# A nanobody against a bacterial TfoX N-terminal domain protein

The target is a bacterial TfoX N-terminal domain-containing protein. Its binding site is largely helical and mixes charged and polar side chains with hydrophobic patches.

Target sequence: MSPASPTSEVPGRDDFLRLTEPLLTRPSVTRSTMMGLPCLRVDGAFFASFDTRTGRLLVKLPASTVQSMVADGTAEPFAPAGRTFREWAAIPASRLDDWTSLLTAALDHVAGQPTPPSRPRTRQPRPA

Starting nanobody (VHH): EVQLLESGGGEVQPGGSLRLSCAASGFTISSYAISWYRQAPGKQREWVSVITSGGHTIYAESVKGRFTISRDNAKNTLYLQMSSLRAEDTAVYYCAKYQTISKGTLRTYWGQGTLVTVKP

A model of the two together, with the target as the first chain:
Amino acid sequence: MSPASPTSEVPGRDDFLRLTEPLLTRPSVTRSTMMGLPCLRVDGAFFASFDTRTGRLLVKLPASTVQSMVADGTAEPFAPAGRTFREWAAIPASRLDDWTSLLTAALDHVAGQPTPPSRPRTRQPRPA
Amino acid sequence: EVQLLESGGGEVQPGGSLRLSCAASGFTISSYAISWYRQAPGKQREWVSVITSGGHTIYAESVKGRFTISRDNAKNTLYLQMSSLRAEDTAVYYCAKYQTISKGTLRTYWGQGTLVTVKP
């Protein structure tokens, strides 16, 4: 891809980086990459990402919560290549004021779950 | 002006119940995700629960099954119904709202807090 494109900025990307920086003060939280997307892990498990193709915050939440948010239009499903990831909600940048609250909820949700083995796998996203 | 005013704290025995209120003014509570936090003496403030703008509720693992967050949109008020209270729930409880006032700047609005004491 040519770097000569006049604007490569995706709305919300800088906000994601800035809003997630304070979470890194927790030693168990790290930045990583998931299928080329910037993401965050807690104890090796993904809980948040930013989808640079759509400009959406991605957060891992209980599946019933995601389903309800999608049903009422406050979130969108995360369904790359037509495969829906039931525990992942996509939050548009028009709801930027909700991002910190949802990031905090996602961090706690994933940190409260048993830690899975941390061995790397293929780059495909996996349903939680 | 955005304001959040908590009330309903007090002393309670272990196993008891309390309902906290957070009266909001200066914004429509149903338009935002609004959270409860708590801070015990000598400890860092910890997240307790959030209700999303769509009314969906999410809880910290330490309170799940014992606390219920809700809101009354007509009264512009957030609630936290606490039951099966334990000594470790003793804290000052705050409601909080986040607002991005420009790209790169986040402002957090906190209430003054309400004290919950669970007697040993």

All structures and shifts in binding here come from computation, not experiment. Residues are numbered sequentially along each chain, not by an antibody scheme. Every change is in the binder, and each variant is built on the baseline, the best design so far.

## CDR3 and its neighboring loops

The first variant combines T100Q and L106T. Binder T100 rests on target L96 and hydrogen-bonds to target D97 through both backbone and side chain, while binder L106 lies against target L19 and T100. Should the pair be adopted, the target is predicted to be held more tightly, so it becomes the baseline. Q100 keeps the L96 contact and backbone bond, and T106 stays on L19 while bonding to target R18. That new bond may help, though neither change is tested alone.

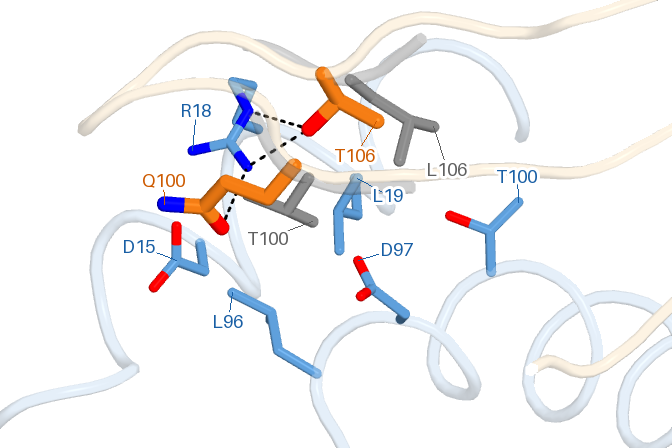
T100Q and L106T, old side chains gray and new ones orange, with target R18, L19, L96 and D97 in blue. Each close-up shows one of several predicted models, with close polar atoms joined by dashes; the text goes by what most predictions agree on, which may be fewer bonds.

Next come T52A and Y59V in CDR2, where the original residues only graze target L102 and D108, respectively. The prediction for this pair: a worse binder. A52 has no lasting contact, and V59 still grazes D108. The original residues may support the loop's shape.

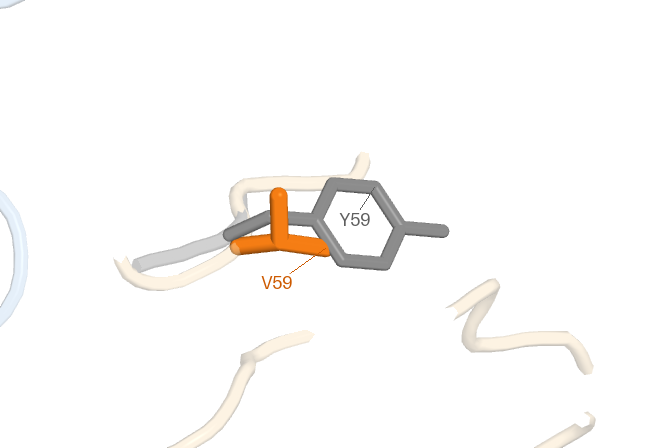
Y59V, with no target residue close enough to draw.

G104K adds a long, charged side chain where glycine only brushes target R18. The variant is modelled to engage the target about as strongly as the baseline does, and is set aside. Lysine likewise only brushes R18.

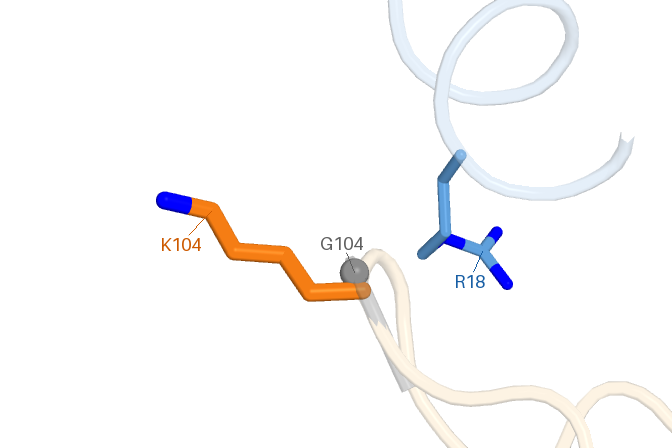
G104K beside target R18.

G104K returns alongside A33S in CDR1, where alanine sits against target D98 and bonds to it through the backbone. With both in the binder, the prediction is likely better binding, and both are kept. S33 bonds to target S101 and the backbone of target D97, although binder S53 loses its bond to target R95. Since G104K alone is neutral, the new hydroxyl probably supplies the gain.

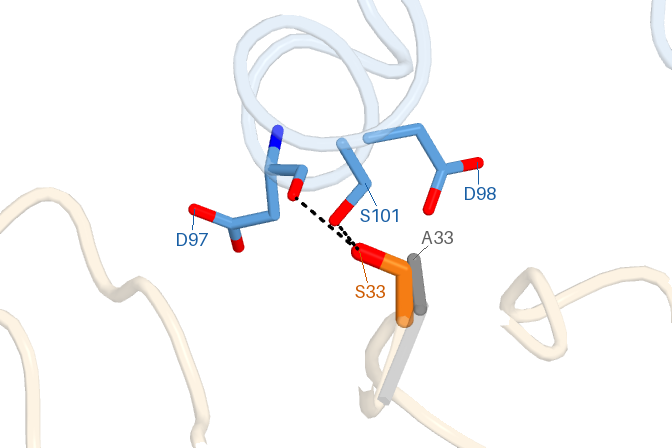
A33S with target D97, D98 and S101.

## Around CDR1 and CDR2

T52H and H56K arrive together. T52 skims target L102, while H56 nestles against target S68, M69, D72 and T74, hydrogen-bonding to all but the methionine. Should these be adopted, the target is expected to be held far more weakly. No reliable bound arrangement emerges, so crowding at position 52 and loss of the histidine's bonds are only possible explanations.

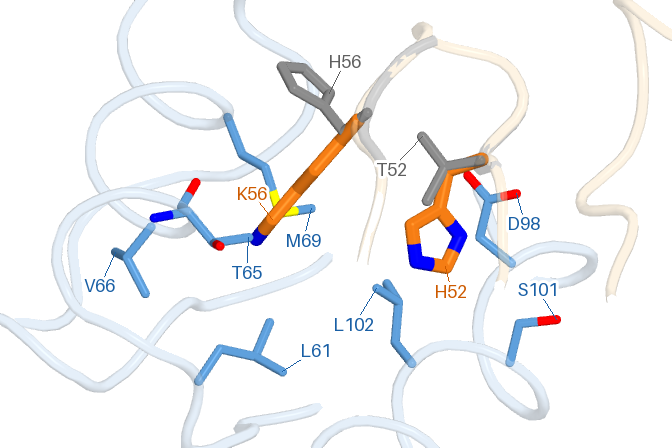
T52H and H56K laid onto the baseline's pose, near target L61, T65, M69 and L102.

S33A with S53I removes two hydroxyls: S33 bonds to target S101 and the D97 backbone, and S53 to target D98. The computed result: a far worse binder. A33 resumes its earlier contacts, and I53 meets D98 without a hydrogen bond. Taking polar partners away from this acidic patch is plausibly costly.

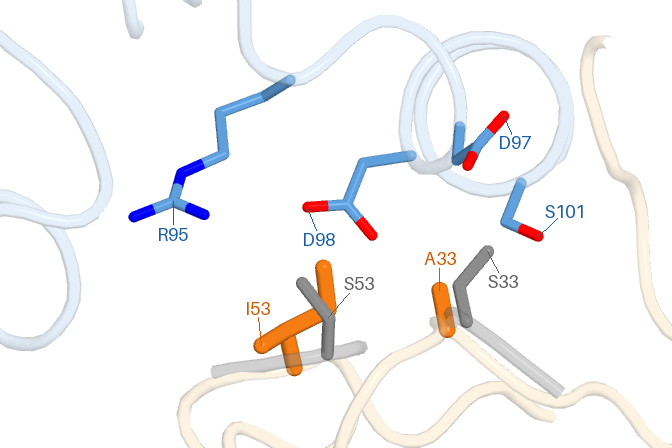
S33A and S53I among target R95, D97, D98 and S101.

S35T adds a methyl group to a serine that scarcely reaches target S101. This variant is predicted to engage the target less strongly than the baseline does. Threonine makes the same faint contact, which leaves the loss unexplained.

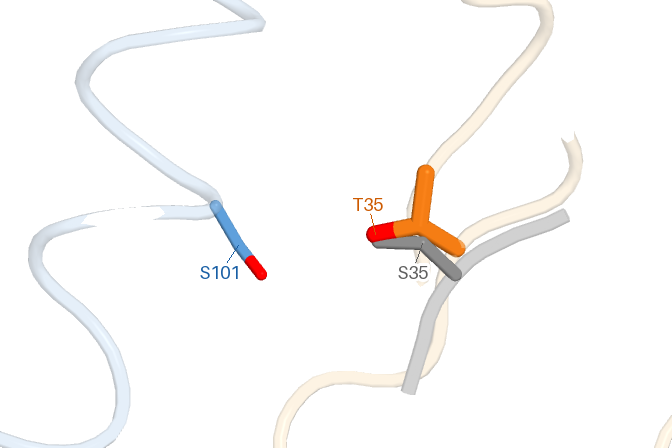
S35T near target S101.

G54P is paired with Q99L in CDR3. G54 lightly touches target D72 and T74, and Q99 lightly touches target D97. With both changes, the prediction is a likely poorer binder than the baseline. P54 settles on T74 and the backbone of binder K103 bonds to target R18, but L99 has no steady contact and binder S33 loses its bond to target S101. Proline may strain the turn, though either change could be responsible.

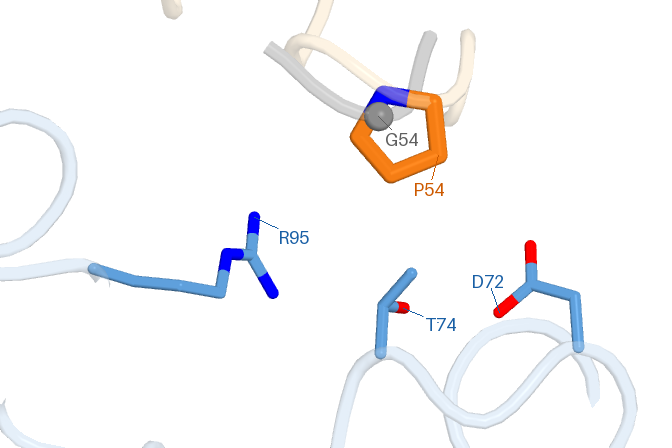
G54P with target D72, T74 and R95.

T52K alone replaces the threonine at the edge of target L102. Should it be adopted, the modelled hold on the target will be far weaker. The complex cannot be placed with confidence. A long, charged side chain may fit badly beside that leucine, and the alanine and histidine variants are also consistent with a preference for threonine.

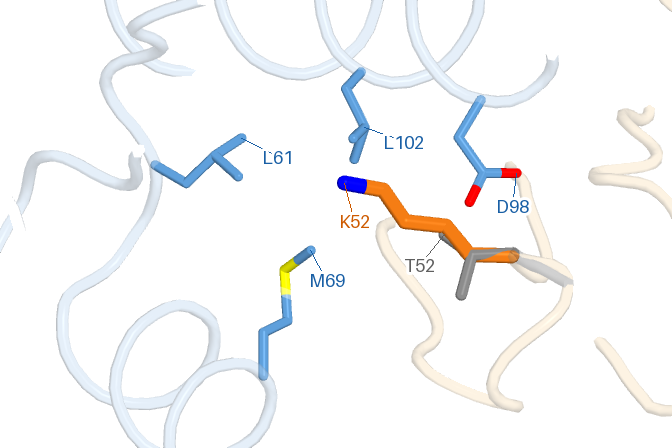
T52K laid onto the baseline's pose, near target L61, M69, D98 and L102.

## The loops facing target R18, R95 and D97

Q99V and T105E alter residues in marginal contact with target D97 and R18, respectively. The expected outcome: a worse binder. Both contacts stay marginal, so the glutamate makes no evident salt bridge. Elsewhere, binder S53, E61 and K103 gain contacts while S33 loses its bond to target S101, a mixture that gives no clear cause.

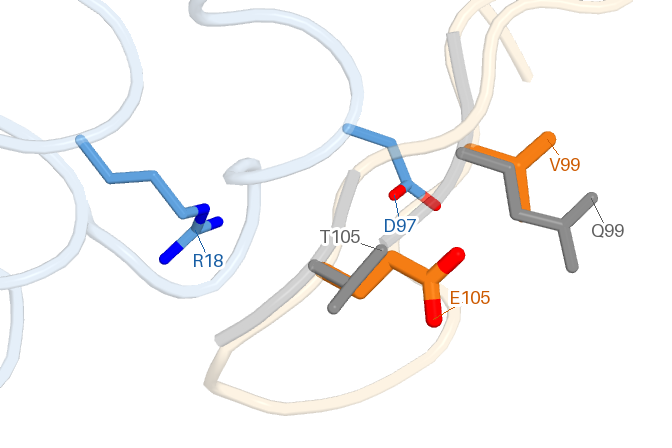
Q99V and T105E with target D97 and R18.

S53Y puts an aromatic ring where serine bonds to target D98. The variant is computed to engage the target more strongly than the baseline does, and replaces it. Y53 lies against target T74, R95 and D98 and bonds to the T74 backbone, while the backbone of binder S31 gains a bond to R95. The broad ring and its hydroxyl appear to outweigh the loss of the bond between binder S33 and target S101.

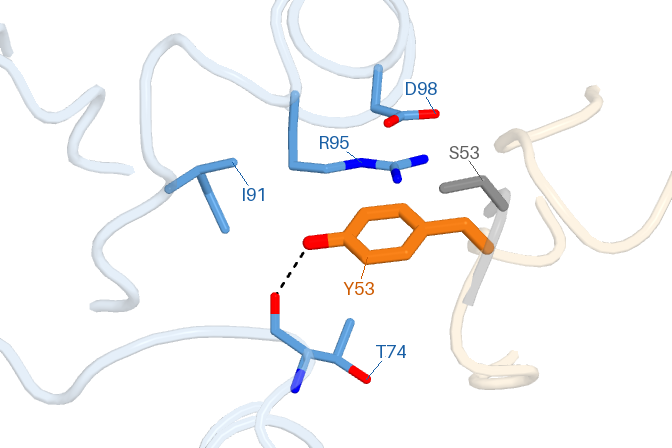
S53Y among target T74, I91, R95 and D98.

## CDR2 and CDR3 across the site

H56T comes with Q99H. H56 bonds to target S68, D72 and T74 and touches M69, while Q99 now rests on target D97. These two in the binder: likely poorer than the baseline, by prediction. T56 keeps the S68 and D72 bonds but loses T74, H99 hardly reaches D97, and binder Y53 loses its T74 bond and D98 contact. Threonine may be too short to span the patch, though its effect is not isolated.

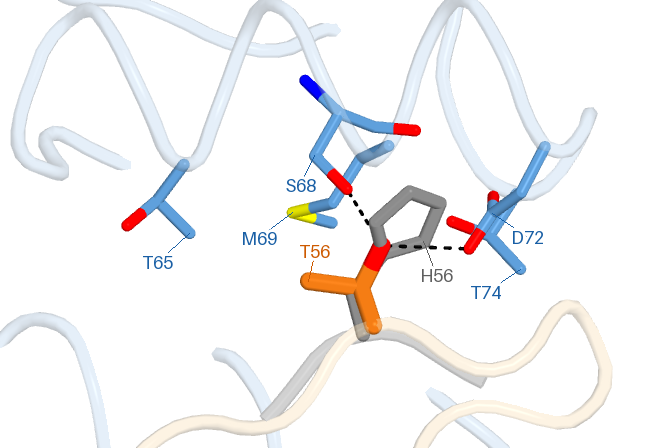
H56T with target S68, M69, D72 and T74.

Y53P replaces the ring lying across target T74, R95 and D98. Should it be adopted, the target is predicted to be held far more weakly. Proline only skims R95 and D98, and binder S31 loses its R95 bond. Lost packing and a constrained backbone probably both contribute.

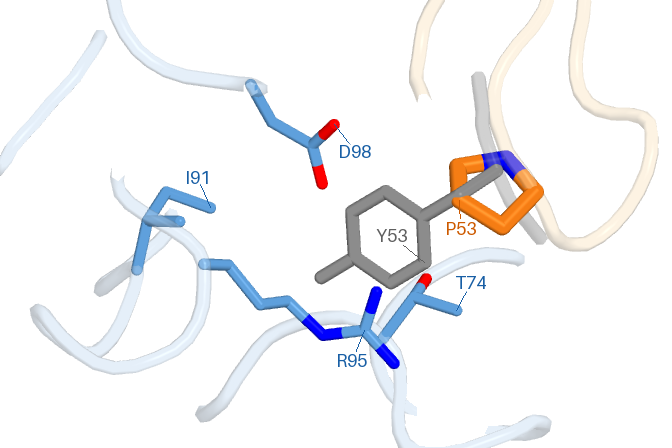
Y53P near target T74, I91, R95 and D98.

I58L is combined with K104D. I58 sits on target L61, T65 and A105, and K104 just brushes target R18. The modelled result: essentially no change in binding, so the baseline stands. Leucine keeps those contacts and adds target P62, while aspartate still only brushes R18. Both positions seem tolerant, unless opposing effects cancel.

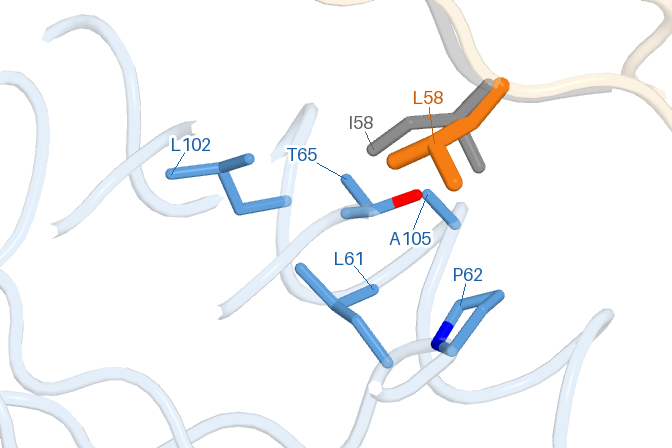
I58L with target L61, P62, T65 and A105.

Y53S and Q100S shorten two side chains. Y53 covers target T74, R95 and D98, while Q100 bonds to target R18 and D97 and touches L96. The variant is expected to engage the target far less strongly than the baseline does. S53 bonds to R95 and D98 but leaves T74, and S100 bonds to D97 but leaves R18 and L96. The new hydrogen bonds apparently cannot replace the reach and packing of the larger residues.

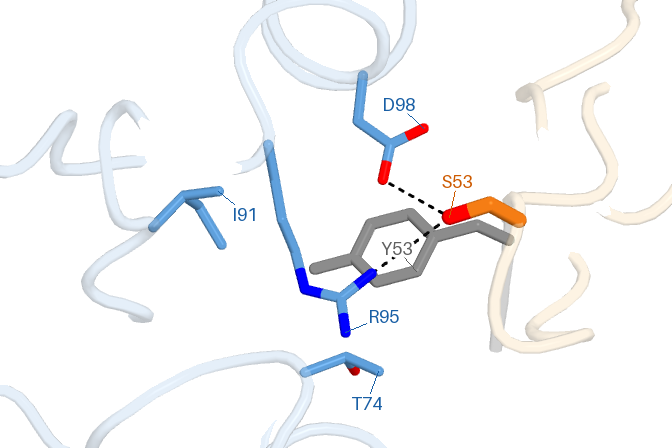
Y53S among target T74, I91, R95 and D98.

Y53S is also paired with T106Y, removing the same ring and a threonine that bonds to target R18 and touches L19. With these in the binder, predicted binding is likely far poorer than the baseline's. S53 bonds only to target D98, and Y106 keeps L19 without the R18 bond. Undoing S53Y probably explains part of the drop, and the missing R18 bond may add to it.

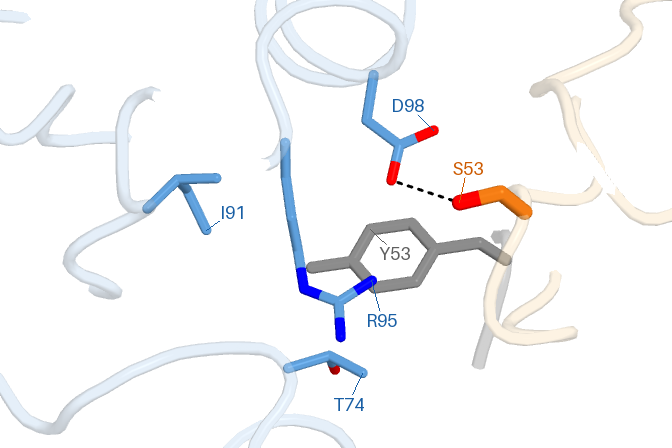
Y53S beside target T74, I91, R95 and D98.

## The whole interface

The best design carries A33S, S53Y, T100Q, G104K and L106T. It is predicted to bind far better than the starting nanobody, with a confidently modelled interface.

Its sequence: EVQLLESGGGEVQPGGSLRLSCAASGFTISSYSISWYRQAPGKQREWVSVITYGGHTIYAESVKGRFTISRDNAKNTLYLQMSSLRAEDTAVYYCAKYQQISKKTTRTYWGQGTLVTVKP

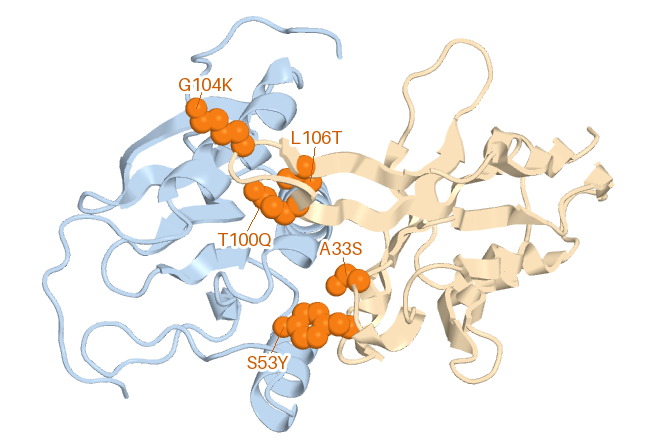
The whole complex, target pale blue and binder pale orange, with side chains that differ from the start as orange spheres.

The predictions favor side chains that combine packing with hydrogen bonding. The clearest case is binder Y53, across target T74, R95 and D98, followed by a small hydroxyl at binder position 33 beside target D98. Paired changes also support binder H56 against target S68, D72 and T74, and polar Q100 and T106 reaching target R18.

A branched hydrophobic residue at binder position 58 appears to suit target L61 and A105. Binder Y32, W47 and Y98 add aromatic packing but are never varied, while position 104 seems to accept glycine or either charge.

The predictions argue against lysine at binder position 52, proline or serine in place of Y53, and threonine at 35. They also favor keeping binder T52 and Q99, since every variant that changes either fares worse, although Q99 is only ever changed alongside another residue.